User: The target is an R13L1/DRL21-like LRR repeat region domain-containing protein from Rhynchospora, or possibly one domain of it: MYADSRALSLISDIGQLTDLQELNVFHVRKERGYKITELKNMRMLSGELRIMGIENVSNKEEARDANLTEKKNIDILGLYHEPSNKPDSREILQALQPHPDLKELIISGYEGCSLPEWFQELTSIQKIIVENCPKLESMAGLPPILEKLSIQKCSKELMEQCSEIGAQWLNIKHVQRIFVGEQQIK

The starting design is a 70-residue minibinder: GLSKKELLIEIIEIAKEMPSKKEKKILLRLLIKRLSKYIDPDRKDEFKRLLKENDEELQEEIEEVIEEIN

Co-folded model of the target and the binder:
């Protein structure tokens, strides 16, 4: 069983592999050699990248130094946050803007009240999954062209507002397919 | 949770797929750095034997990395 590529996430200083194309999973830690800044010069990363432990990013400068905007070959990006109650969750996510050629985005555990502004810069995006975002109050700011949106395990209020008669409908109705929880509503 | 043996095997297989000898050598050094925290001097020969048994194609590169560490 070699489908599990988590081995690289256990290696300190992985950012020295500037030509690496397949990393798949990166676990952010506060320890030297495991910070999100290891990604800075890994410009050849391609395919899918799931970044775990976003709550361990110290500040927006560290987040920006991950240089996700330069990783033009990544098609699927997942940003995973565990509960931390840190006050700068939106500033951190705002600094994690990916390359506009991204096709799929997963935001999990985000503790901000609103979506990052760069969602509108995702001109090639096809699918967005927003899950387990307990303080998210609005779906405003989605990309203008989007094939699929999935909203899961968010607040009861937000999820109820994502119906055809709900307050969020004007923010999501342009999306071709919409899933809220287990139900397809469009 | 990977065991030391599982980590060794998986990293060696990743290194075999790498197109650059330079990148292979860097990865192997990082692997040895990670594993050396858990290897005592009395088991050094066992560690070398395990490395050789799991990647004959990279044996020369592994031996070079081990000697540079010493």
């Amino acid at each position: 069983m070699y489908a599990d590529s988590r081995a690289l996430s256990l290696i300190s200083d992985i950012g020295q592999l500037t030509d690496l194309q397949e990393l798949n999973v990166f676990h952010v830690r506060k320890e030297r050699g495991y910070k999100i800044t290891e990604l800075k010069n890994m410009r050849m990363l391609s395919g899918e990248l799931r970044i775990m432990g976003i709550e361990n990013v110290s500040n927006k400068e560290e987040a920006r130094d991950a240089n996700l905007t330069e990783k033009k070959n990544i098609d699927i990006l997942g940003l995973y946050h565990e509960p931390s109650n840190k006050p700068d969750s939106r500033e951190i996510l705002q600094a994690l803007q990916p390359h506009p050629d991204l096709k799929e985005l997963i935001i999990s555990g985000y503790e901000g009240c609103s979506l990052p502004e760069w969602f509108q810069e995702l001109t090639s995006i096809q699918k967005i999954i927003v899950e387990n975002c307990p303080k998210l109050e609005s779906m405003a700011g989605l990309p203008p062209i989007l094939e699929k949106l999935s909203i899961q395990k968010c607040s009861k209020e937000l999820m109820e507002q994502c119906s055809e008669i709900g307050a969020q409908w004007l923010n999501i109705k342009h999306v071709q397919r919409i899933f809220v929880g287990e139900q397809q509503i469009k | 949770g990977l065991s030391k043996k599982e980590l060794l095997i998986e990293i060696i297989e990743i290194a075999k797929e790498m197109p650059s000898k330079k990148e292979k050598k860097i990865l192997l050094r990082l692997l040895i750095k990670r594993l050396s925290k858990y290897i005592d001097p009395d088991r050094k020969d066992e560690f070398k034997r395990l490395l050789k048994e799991n990647d004959e194609e990279l044996q020369e590169e592994i031996e070079e990395v081990i000697e540079e560490i010493n």

Where do they meet?

Expert: At the target's N-terminal stretch, where short helices and loops present hydrophobic Ala7, Leu8, Leu10, Ile11 and Leu17 alongside acidic Asp13 and Asp19. The binder mainly uses its first two helices. None of these binders has been made or assayed, so all structures and binding effects are predictions.

User: The first candidate changes binder isoleucine 14 to leucine. Ile14, in helix 1, rests against target Leu8. What happens?

Expert: The modelled interface deteriorates sharply, with no reliable placement for the binder. The two residues are isomers, so the site probably depends on isoleucine's branching pattern.

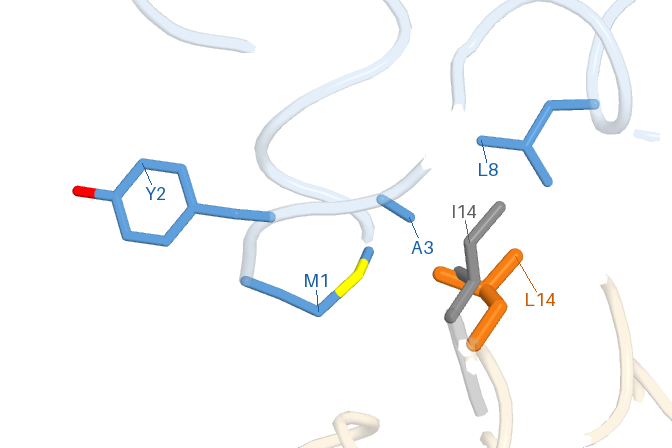
Isoleucine 14 to leucine near target Ala3 and Leu8, with the old side chain gray, the new one orange and target residues blue. Dashes in these pictures mark polar contacts in a single prediction; some don't hold up in repeat predictions, and the text doesn't count them.

User: What about glutamate 23 to aspartate, in helix 2? Glu23 touches target Leu17 and Asp19, close to the latter's negative charge.

Expert: Computed binding goes up, making this the best design so far. Asp23 keeps those contacts and adds hydrogen bonds to the backbone of target Thr18, Asp19 and Leu20. Binder Ser20 and Lys22 also gain hydrogen bonds, to target Asp19 and Thr18 respectively. The shorter side chain seems to fit this loop well enough to outweigh the remaining repulsion.

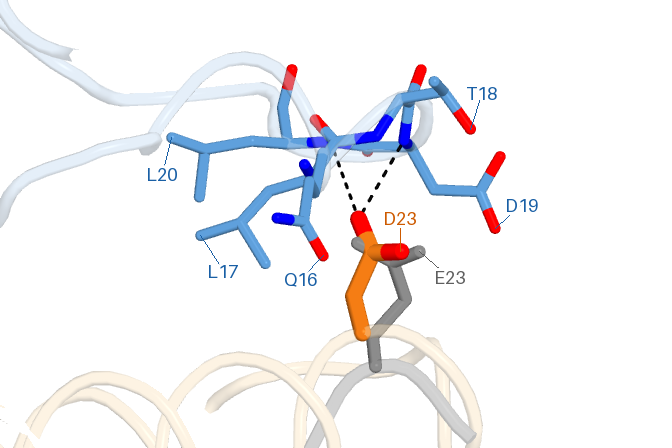
Glutamate 23 to aspartate beside target Leu17, Thr18, Asp19 and Leu20.

User: Next come aspartate 23 to asparagine and leucine 27 to lysine. Asp23 holds that loop, while Leu27, a turn along, contacts target Leu8 and Leu17.

Expert: The pair is expected to reduce affinity greatly, and no dependable pose emerges. Asparagine could disturb the hydrogen bonds and lysine puts charge among leucines, but their effects can't be separated.

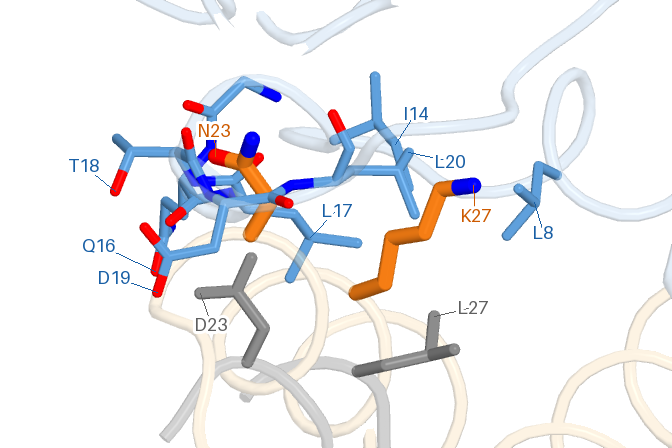
Aspartate 23 to asparagine and leucine 27 to lysine, overlaid on the earlier pose near target Leu8, Leu17 and Asp19.

User: And leucine 27 to glutamine alone, at that contact with target Leu8 and Leu17?

Expert: It is computed to be highly unfavorable, leaving the binding mode uncertain. A polar amide is probably a poor partner for those leucines.

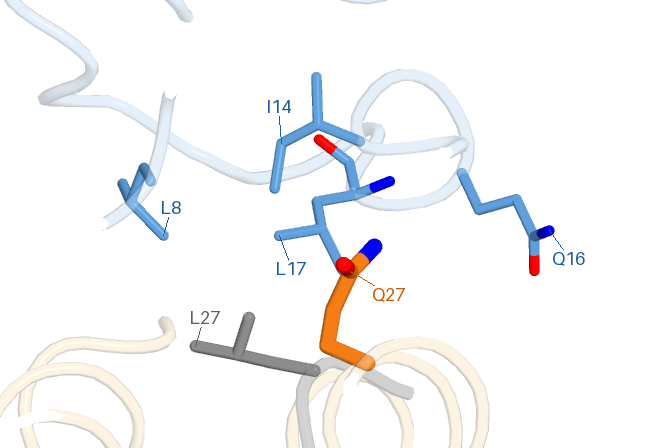
Leucine 27 to glutamine, overlaid on the earlier pose near target Leu8 and Leu17.

User: Ile26, also in helix 2, lies against target Gln16 and Leu17. How does isoleucine 26 to leucine fare?

Expert: Computed binding drops steeply, and the complex has no trustworthy arrangement. As at position 14, shape appears to matter beyond hydrophobicity.

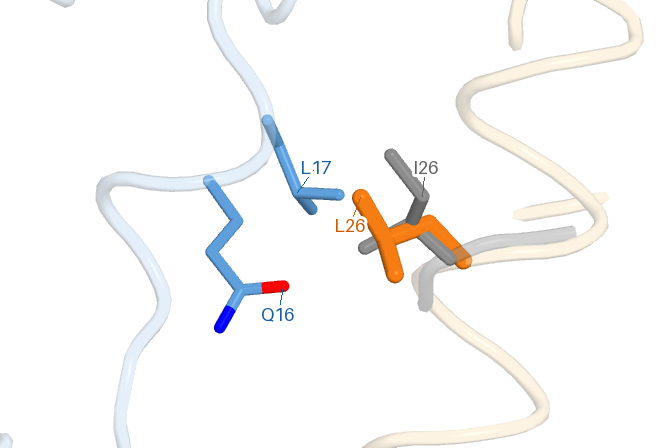
Isoleucine 26 to leucine beside target Gln16 and Leu17.

User: Suppose aspartate 23 to tryptophan joins leucine 27 to methionine, replacing the loop contact and the partner of target Leu8 and Leu17.

Expert: The modelled interface deteriorates badly, with no convincing pose. Tryptophan is bulky and lacks the carboxylate, while methionine reshapes the hydrophobic contact. Either could be responsible.

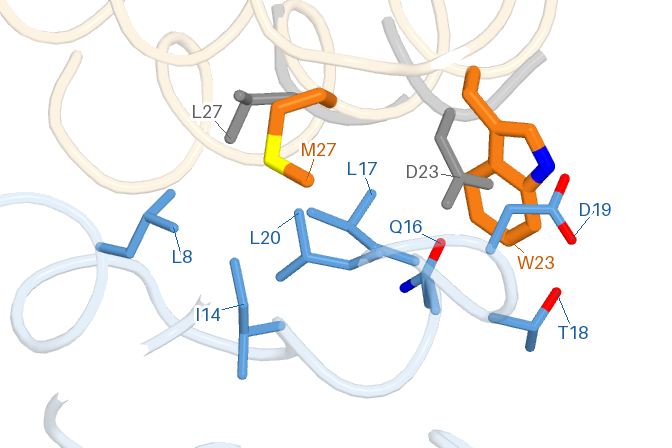
Aspartate 23 to tryptophan and leucine 27 to methionine, overlaid on the earlier pose near target Leu8, Leu17 and Asp19.

User: What of leucine 31 to histidine? Leu31, in helix 2, only grazes target Ile11.

Expert: A large loss of affinity is predicted, and the binder's position becomes uncertain. So light a contact hardly explains that; Leu31 may support the binder's own fold.

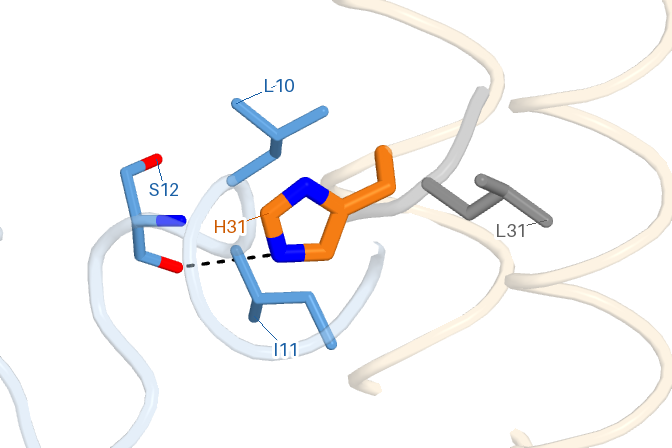
Leucine 31 to histidine near target Leu10, Ile11 and Ser12.

User: Its neighbor Leu30 sits against target Ile11 and Asp13. What does leucine 30 to aspartate do?

Expert: That swap is computed to be very unfavorable, yielding no reliable complex. It likely sacrifices hydrophobic contact with Ile11 while bringing negative charge toward Asp13.

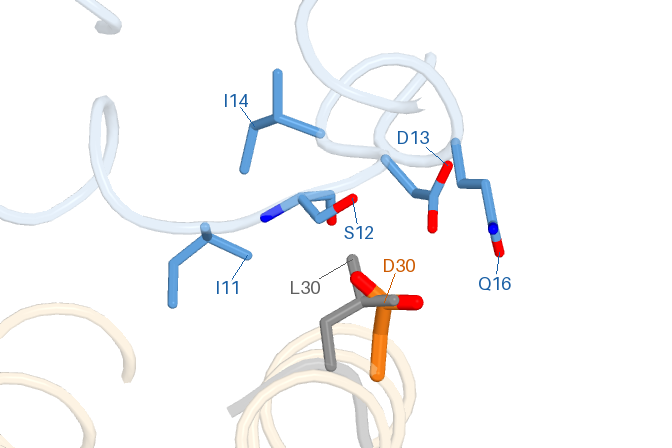
Leucine 30 to aspartate, overlaid on the earlier pose near target Ile11 and Asp13.

User: In helix 1, Leu7 touches target Ala7 and Leu10. How about leucine 7 to lysine?

Expert: The modelled interface improves greatly, and this becomes the best design so far, with Asp23 carried along. Lys7 keeps both contacts, binder Leu8 now reaches target Leu10, and binder Leu2 leaves target Ala7. Lysine's hydrocarbon stem may do the packing while its charged tip stays in water, though the contacts don't fully explain the gain.

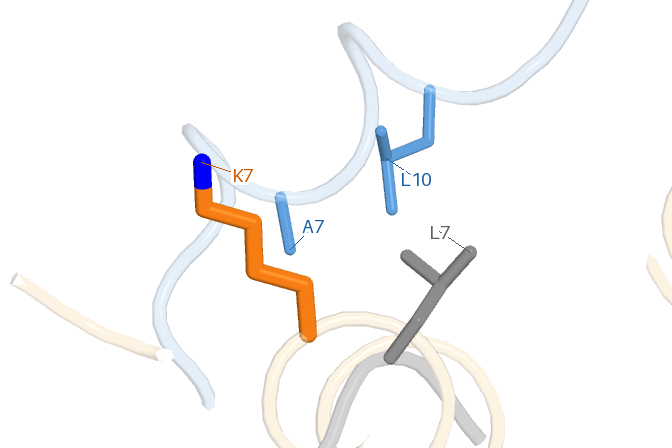
Leucine 7 to lysine beside target Ala7 and Leu10.

User: Then leucine 2 to methionine? Leu2, in the binder's opening loop, now has no lasting target contact.

Expert: Computed binding is essentially unchanged, so the swap isn't kept. Met2 merely brushes target Asp4, probably too lightly to matter.

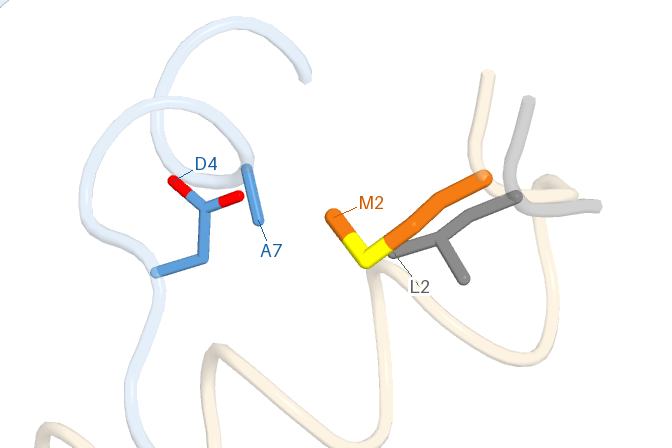
Leucine 2 to methionine near target Asp4 and Ala7.

User: Another candidate combines methionine 18 to leucine with arginine 34 to serine. Met18, in a loop, skims target Leu17 and Leu20. Arg34, in helix 2, hydrogen-bonds to target Leu10's backbone and leans on Ile11.

Expert: Together they are expected to reduce affinity substantially. Leu18 skims only Leu20, while Ser34 still touches Ile11 but bonds to target Ser12's backbone instead. Contacts shift elsewhere too, and binder Ser20 loses its bond to target Asp19. The binder may be settling differently, through either swap.

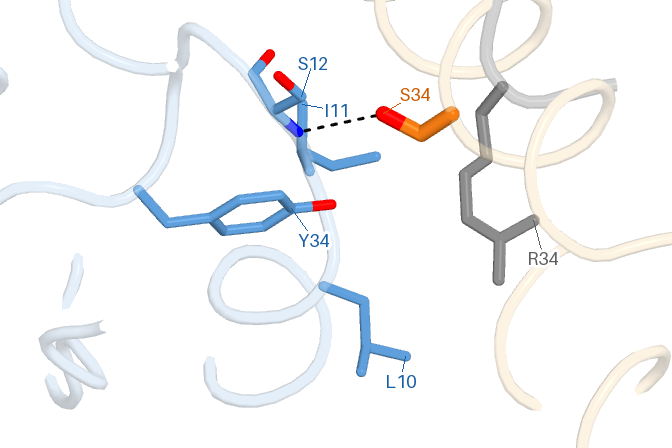
Arginine 34 to serine near target Leu10, Ile11 and Ser12.

User: What about aspartate 23 to glutamine, where Asp23 bonds to the backbone of target Asp19 and Leu20?

Expert: Computed binding falls a long way, and no pose is well supported. Removing the repulsion with Asp19 evidently isn't enough. Since similarly sized glutamate does hold a pose in the starting design, the carboxylate itself probably matters.

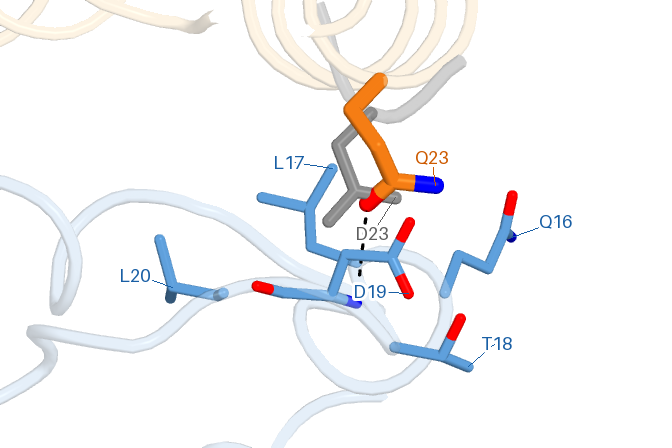
Aspartate 23 to glutamine beside target Leu17, Asp19 and Leu20.

User: Asn54 sits in a binder loop with no persistent target contact. What follows from asparagine 54 to leucine?

Expert: The modelled interface deteriorates markedly. Leu54 doesn't engage the target either, yet binder Leu8 loses target Leu10, and binder Ile11 loses target Leu8. The cause is unclear, though an altered loop might shift the helices.

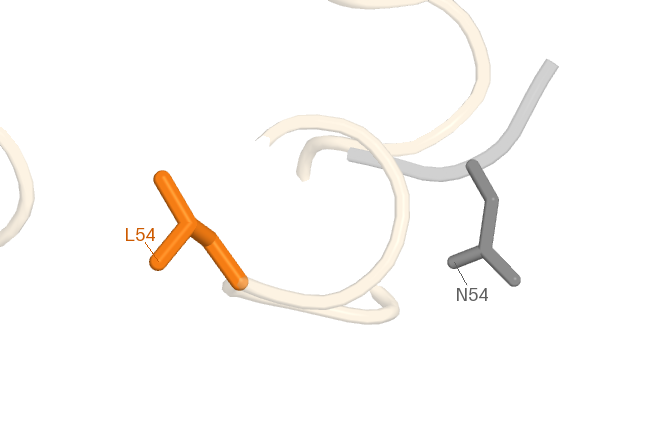
Asparagine 54 to leucine, with the old binder overlaid on the new pose and no target residue close enough to draw.

User: And arginine 34 to serine by itself, at the contact with target Leu10 and Ile11?

Expert: It is computed to be strongly unfavorable, with no credible pose. This swap is damaging even with Met18 intact, probably because serine is too short to reproduce arginine's backbone bond and packing.

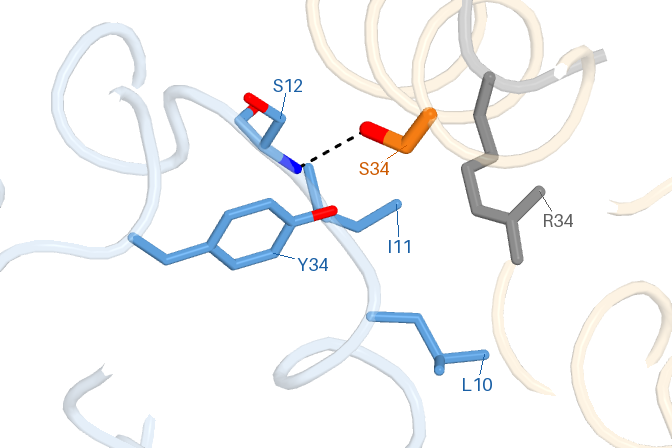
Arginine 34 to serine beside target Leu10, Ile11 and Ser12.

User: What if leucine 2 to methionine accompanies aspartate 45 to lysine, in helix 3? Neither old residue consistently touches the target.

Expert: The pair is expected to enhance affinity, and both swaps are kept. Met2 brushes target Asp4, and Lys45 makes no lasting contact. Binder Glu10 gains contact with target Ala7, while binder Glu17 meets target Tyr2 and bonds to Ala3's backbone. Met2 alone makes little difference, hinting at an indirect role for Lys45, but that swap is never seen alone.

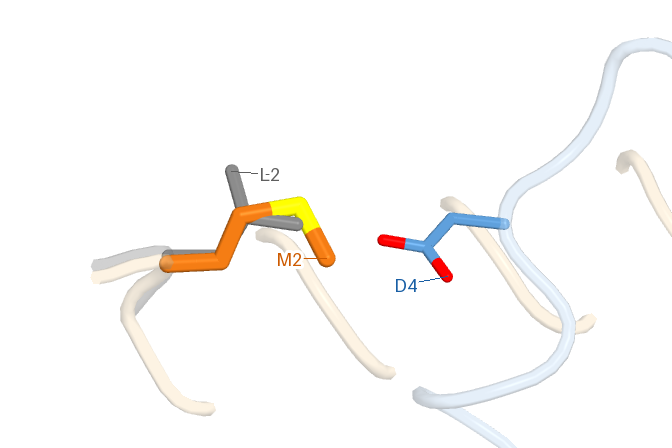
Leucine 2 to methionine near target Asp4.

User: Which design comes out best overall?

Expert: That last one, carrying Met2, Lys7, Asp23 and Lys45. Its modelled interface is confident and far better than the start's: GMSKKEKLIEIIEIAKEMPSKKDKKILLRLLIKRLSKYIDPDRKKEFKRLLKENDEELQEEIEEVIEEIN

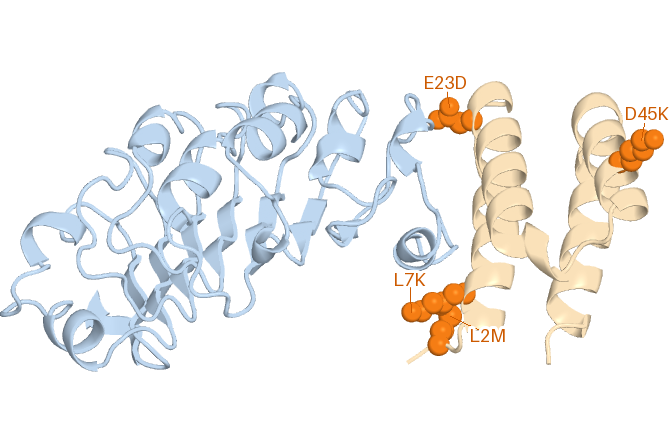
The final complex, with the target pale blue, the binder pale orange and side chains that differ from the start as orange spheres.

User: So what does this target want from a binder?

Expert: The predictions favor a closely fitted hydrophobic center: binder Ile11, Ile14, Ile26, Leu27 and Leu30 over target Ala7, Leu8, Ile11 and Leu17. Around it, they favor a short carboxylate at 23 for the backbone of target Thr18 to Leu20, lysine at 7 beside target Ala7 and Leu10, and arginine at 34 for Leu10's backbone. In the final model, binder Lys22 and Lys33 also form salt bridges with target Asp19 and Asp13 respectively, and binder Glu10 and Glu17 bond to the target's N-terminal backbone, though no swap probes those positions.

They disfavor polar residues at 27 and 30, leucine at 14 or 26, glutamine at 23 and serine at 34. Leu31 and Asn54 also appear worth preserving, despite making little or no contact with the target.